# Designing a minibinder against a DUF1553 domain-containing protein

The target is a DUF1553 domain-containing protein from an Acidobacteriota bacterium.

Target sequence: MQALNLLNDPVFFEAAQGLAMRILSEKKGGTADRIRYGFELCTSRPPDSDEIQRLTLYFNRQRDSLKSEPNAVPAMFPNRIDGTDPVDAAAWTGVSSVLLNLDEFITRE

Starting binder sequence: SSESLLLIFLGISDFLGFLIEELAFNPSEKAKKIIEELFKSIDELIKELKEKGNPELYEFFKKKSKQFRNEYEEVKKENQ

The two are predicted to dock like this:
Amino acid sequence: MQALNLLNDPVFFEAAQGLAMRILSEKKGGTADRIRYGFELCTSRPPDSDEIQRLTLYFNRQRDSLKSEPNAVPAMFPNRIDGTDPVDAAAWTGVSSVLLNLDEFITRE
Amino acid sequence: SSESLLLIFLGISDFLGFLIEELAFNPSEKAKKIIEELFKSIDELIKELKEKGNPELYEFFKKKSKQFRNEYEEVKKENQ
């Protein structure tokens, strides 16, 4: 379970924050375009439609949850990006954390 | 440090939340085993945080852990 060992290291979450920053600054499209970009960076293949759908659902759930937990937002994404809602940026850290663990999970379905 | 424990918790929480959600769509024994390992990791973080005497983070971790456990139990019932 290589992915679970990585989760016990705070550097893993820092990597998720960095990936979120990269997605937000390098890809201008909508949510699906950004998911596709981050997915390809992590897995070296494009996502299928089910993978995009599930990751989009997760992004929307994270964004909605973070609206009700605004004190968590700076911990999820401590930087500022002009023109980007801090809650959206924090939700991208959440998606990025999942993407970094994707091999263990997605190869099942 | 407390900051390090927070970052570990956030990463575990993201993957845990995604897996519980995915379990609702696709029942999976692998996902259940991973979820249960993640809860064990959270329990260890809570114990370590209690020993370090950070009550604000301690209560936060306990609250989120309970929320995830409730969600997991609901998904397990609906998959029966």

Every structure here, and every gain, loss or tie in binding, is a computational estimate rather than a measurement.

## The core of the binder's first helix

Would L7Y leave the binder holding the target any differently from the starting design?

Prediction: Yes, more strongly. The binder's L7 lies against target P10, F13 and E14. Tyrosine keeps these contacts and also reaches target Q17, forming a hydrogen bond. The larger aromatic side chain probably covers this helical surface more fully. L7Y is carried forward.

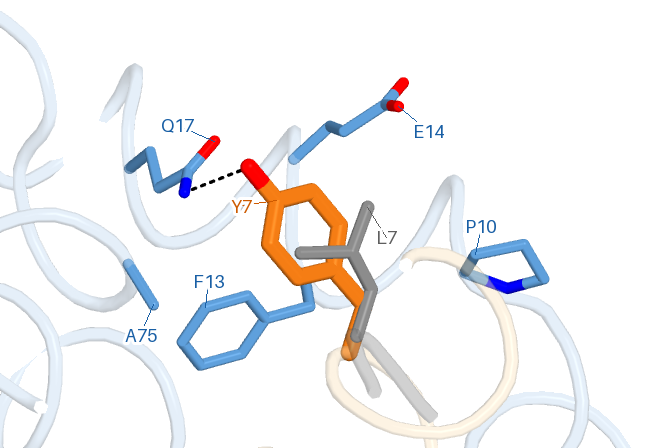
L7Y beside target P10, F13, E14 and Q17, with the old side chain in gray, the new one in orange and target residues in blue. Dashes in these pictures mark polar contacts in a single prediction; the text counts only contacts that most of the models share.

Does I8N make this a weaker binder than the best design so far?

Prediction: Yes, weaker. The binder's I8 rests on target N8, D9 and P10. Asparagine hydrogen-bonds to the backbone of target N8 but loses D9 and P10. The new bond apparently cannot repay the lost nonpolar packing, and I8 stays.

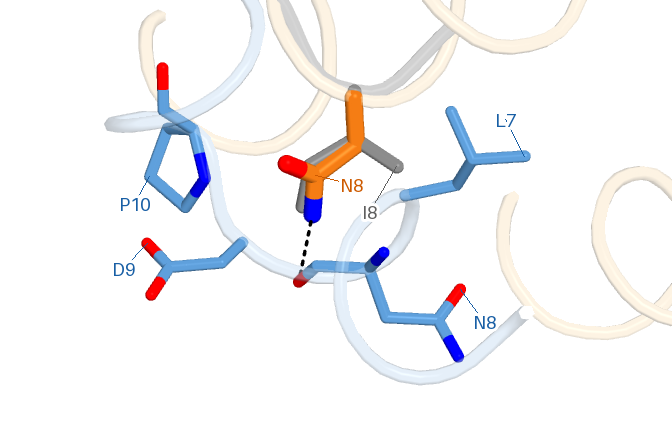
I8N with target L7, N8, D9 and P10.

Is there any binding benefit from F18V?

Prediction: None; it is a major liability. The binder's F18 nestles among target R54, L55, Y58 and V98. The mutant yields no reliable model of the complex, so its contacts cannot be read. Valine is probably too small to fill this largely hydrophobic site. F18 stays.

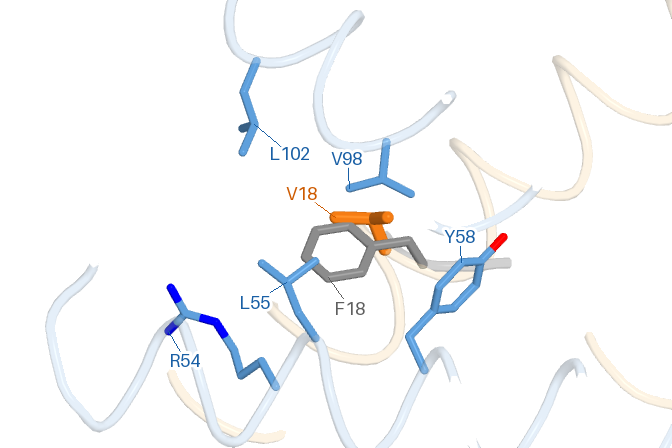
F18V with target R54, L55, Y58, V98 and L102.

Does D14A raise binding?

Prediction: It does. The binder's D14 hydrogen-bonds to target Y58, Q62 and S97 and lies against G94 and S97. Alanine keeps only the backbone hydrogen bond to Y58 and the contact with G94, while binder L10 and L19 pick up target A75 and F105. Burying a carboxylate means stripping away its water, which may cost more here than its hydrogen bonds return. D14A is carried forward.

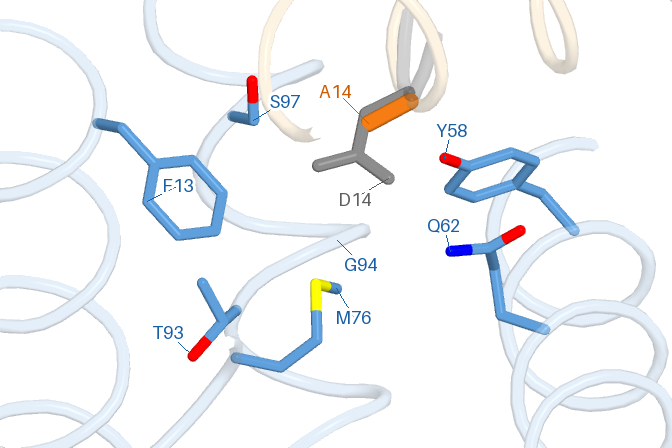
D14A with target Y58, Q62, G94 and S97.

Should the F15N mutant bind worse than the best design so far?

Prediction: No, it should bind better. The binder's F15 touches target L7 and N101. Asparagine keeps L7, adds V98 and F105, and hydrogen-bonds to target S97 and N101. A short amide seems to suit these polar groups, which a phenyl ring cannot satisfy. F15N joins L7Y and D14A.

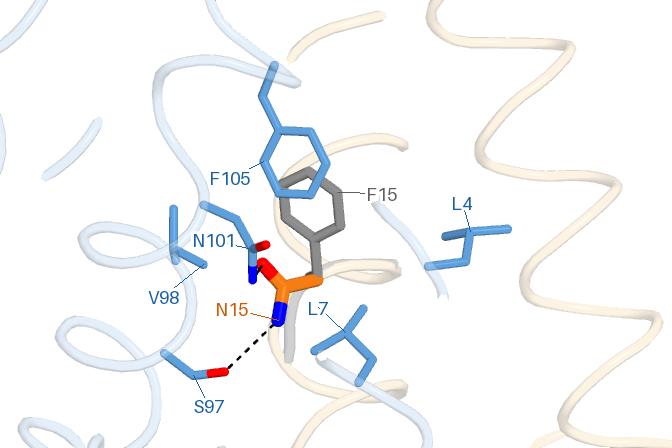
F15N with target L7, S97, V98, N101 and F105.

## The flank near target E69 and A75

Would F60Y change how the binder holds the target?

Prediction: No, essentially no change. On the binder's third helix, F60 only grazes target E69 and A72. Tyrosine adds a hydrogen bond to E69, but at the rim, water may serve that glutamate equally well. F60 stays.

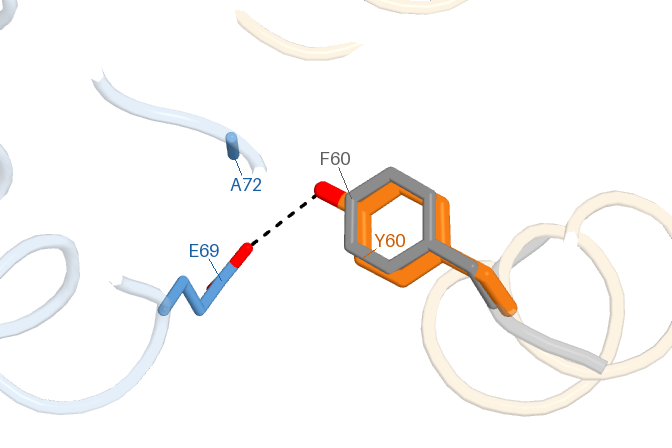
F60Y with target E69 and A72.

Does L6V make this a weaker binder?

Prediction: Not weaker, just equivalent. L6, early in the binder's first helix, leans on target A75, and the shorter valine hardly reaches it. That contact seems to contribute little. L6 stays.

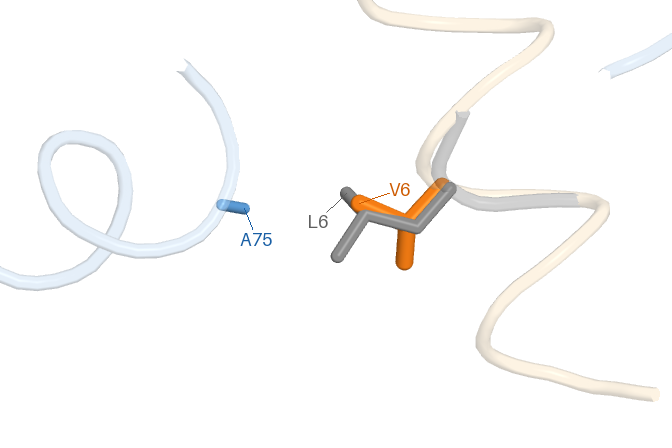
L6V with target A75.

## Around target L4, N101 and F105

Is there any binding benefit from N15Q?

Prediction: None; it weakens binding. Glutamine keeps the amide of the binder's N15 but sets it one carbon farther out. It still touches target L7 and F105 and hydrogen-bonds to S97, now including its backbone, but loses the bond to N101 and the packing on V98. Binder A14 and K30 also lose their contacts with target G94 and E104. The site appears to select for length as well as polarity, and N15 stays.

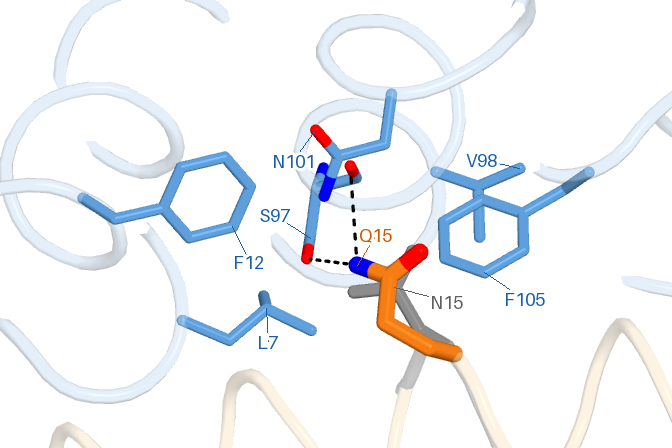
N15Q with target L7, S97, V98, N101 and F105.

Does E37I raise binding?

Prediction: It does not; binding is flat. E37, on the binder's second helix, just brushes target L4. Isoleucine makes a fuller hydrophobic contact with it, but this edge of the interface seems to offer little reward. E37 stays.

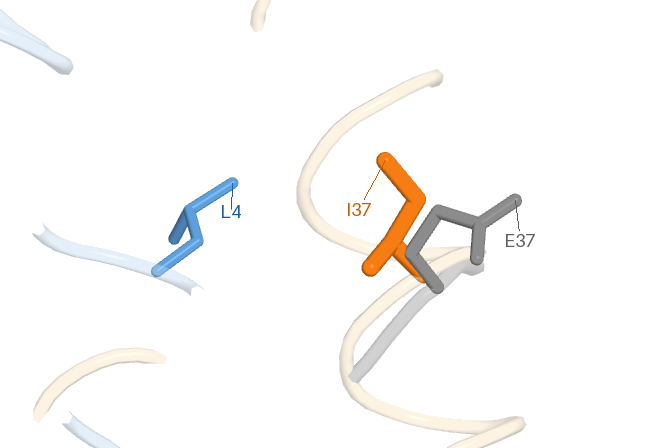
E37I with target L4.

Should the L38Y mutant bind worse than the best design so far?

Prediction: No, about the same. The binder's L38, also on the second helix, sits against target L4. Tyrosine keeps this contact, reaches target L7 and hydrogen-bonds to N101. Meanwhile, binder K30 loses its hydrogen bond to the backbone of target E104, and binder I34 shifts from F105 to E104. Gains and losses may cancel. L38 stays.

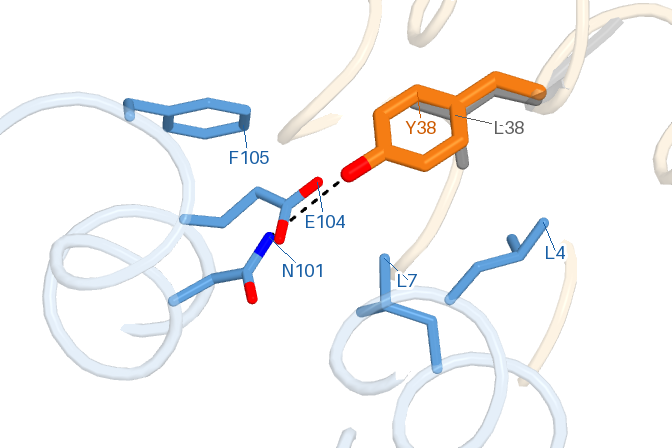
L38Y with target L4, L7, N101, E104 and F105.

Would I12V change how the binder holds the target?

Prediction: No, hardly at all. I12, on the binder's first helix, skims target L7 and N8, and valine skims only L7. With so little contact to begin with, removing a carbon probably costs little. I12 stays.

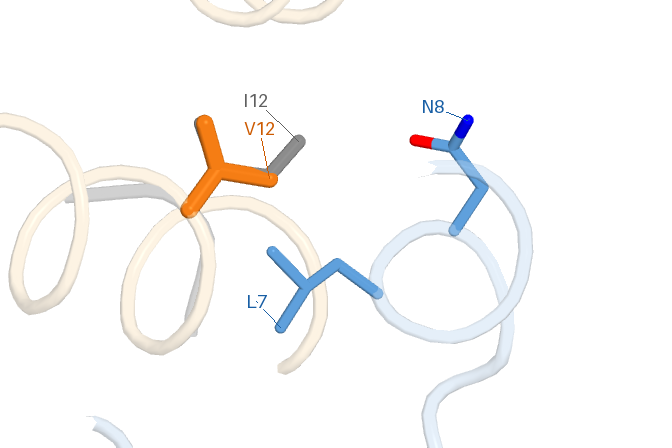
I12V with target L7 and N8.

Does L19R make this a weaker binder?

Prediction: No, the two are equivalent. L19, on the binder's first helix, lies against target F105. Arginine does too, perhaps because its long side chain can stand in for leucine's hydrophobic surface. Binder N15 and I34 lose F105, and K30 loses its bond to target E104, without a clear net effect. L19 stays.

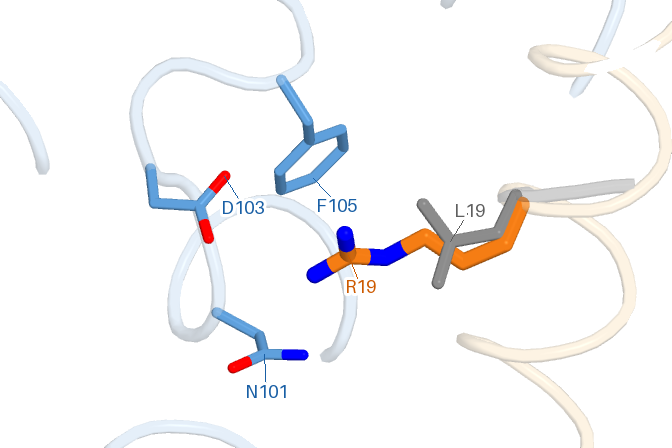
L19R with target N101, D103 and F105.

## The edges of the interface

Is there any binding benefit from F25I?

Prediction: No benefit, no harm. F25, at the far end of the binder's first helix, covers target R54 and L57. Isoleucine keeps only R54, and binder E21 no longer lies against target R61. An aromatic ring seems dispensable here. F25 stays.

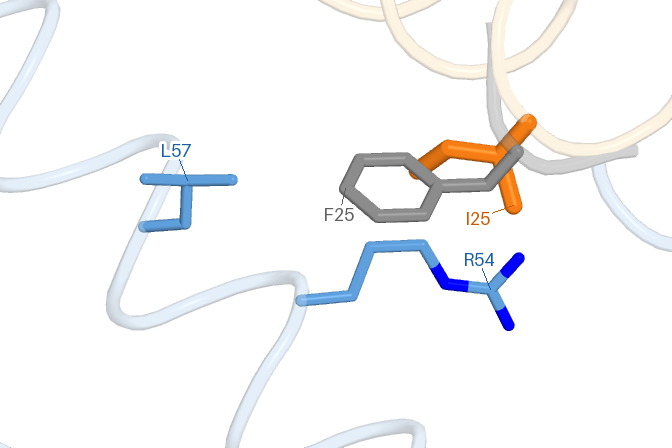
F25I with target R54 and L57.

Does E37D raise binding?

Prediction: It does not; binding holds level. On the binder's second helix, aspartate trades the faint contact of E37 with target L4 for a hydrogen bond to the backbone of target M1. A chain end is often mobile and may offer little grip. As with isoleucine, nothing is gained, and E37 stays.

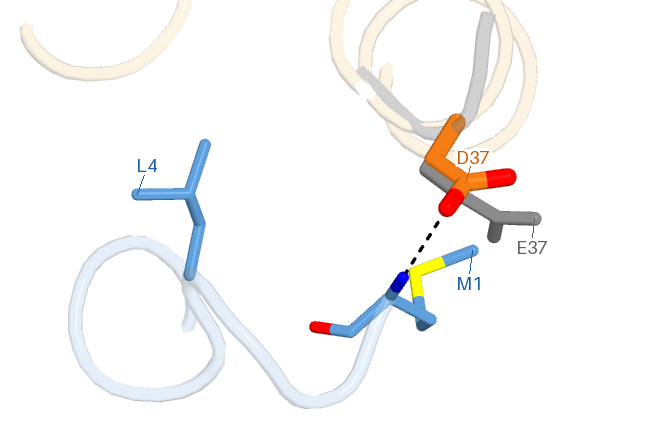
E37D with target M1 and L4.

Should the Y7W mutant bind worse than the best design so far?

Prediction: No, about the same. Tryptophan covers target P10, F13, E14 and Q17 just as the binder's Y7 does, but without the hydrogen bond to Q17. This suggests that tyrosine's advantage over leucine owes more to its broad ring than to that bond. Y7 stays.

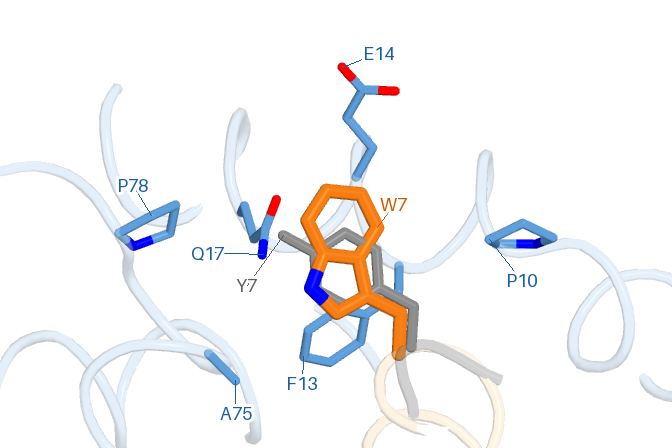
Y7W with target P10, F13, E14 and Q17.

Would S4E change how the binder holds the target?

Prediction: No, essentially no change. S4, near the start of the binder's first helix, touches target P10, and so does glutamate. The added charge finds no partner and probably remains in water. S4 stays.

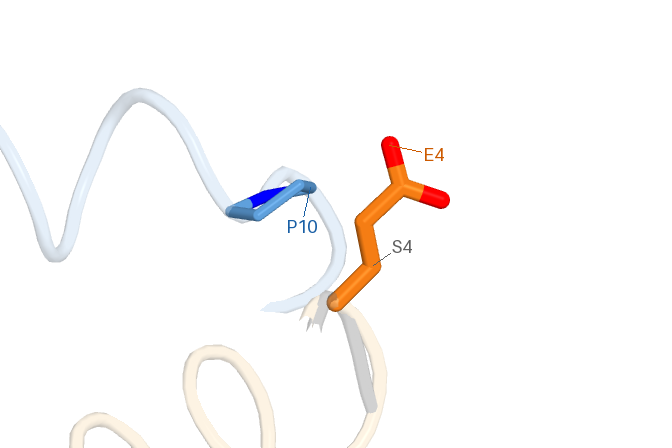
S4E with target P10.

Does F25Y make this a weaker binder?

Prediction: Not weaker, just equivalent. Where the binder's F25 covers target R54 and L57, tyrosine only grazes L57. Together with the isoleucine mutant, this suggests that the position carries little of the binding. F25 stays.

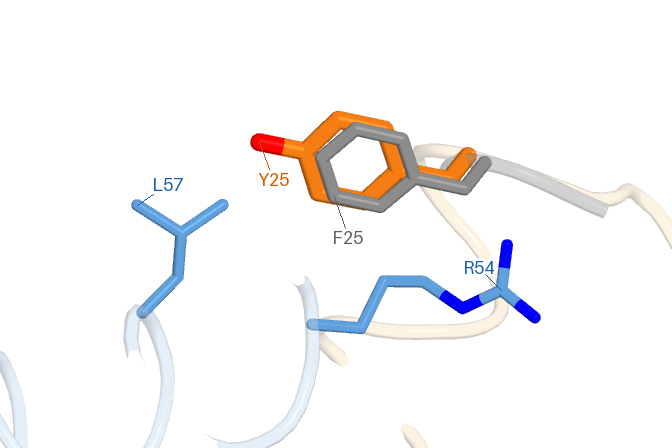
F25Y with target R54 and L57.

## What this target wants from a binder

The best design overall is L7Y+D14A+F15N. It is predicted to bind far better than the starting design, and its interface is modelled with confidence.

Final binder sequence: SSESLLYIFLGISANLGFLIEELAFNPSEKAKKIIEELFKSIDELIKELKEKGNPELYEFFKKKSKQFRNEYEEVKKENQ

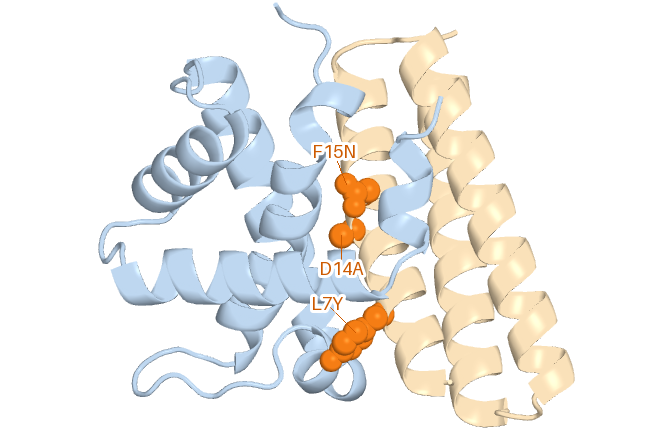
The whole final complex, with the target in pale blue, the binder in pale orange and the side chains that differ from the start as orange spheres.

The predictions favor a binder whose first helix carries the interface through positions 7, 8, 14, 15 and 18. Position 18 appears to need a large hydrophobic side chain, here phenylalanine, against target L55, Y58 and V98. Position 7 does best with a broad aromatic, tyrosine or tryptophan, spanning target P10 to Q17, and position 8 with nonpolar packing on P10. At position 14, beside target G94, small and uncharged alanine is preferred. At position 15, asparagine has the reach to hydrogen-bond with target S97 and N101.

The final model also places binder L10 on target F13, A75 and M76, and has salt bridges from binder E21, E22 and K64 to target R61, R54 and E69, respectively. No mutant tests these positions, so their worth is unknown.

The predictions argue against valine at binder position 18, asparagine at 8, aspartate at 14, and phenylalanine or glutamine at 15. Positions 4, 6, 12, 19, 25, 37, 38 and 60 tolerate the mutations tried, but extra hydrogen bonds or packing there bring no computed gain. The predictions favor matching size and polarity in the core over adding contacts at the rim.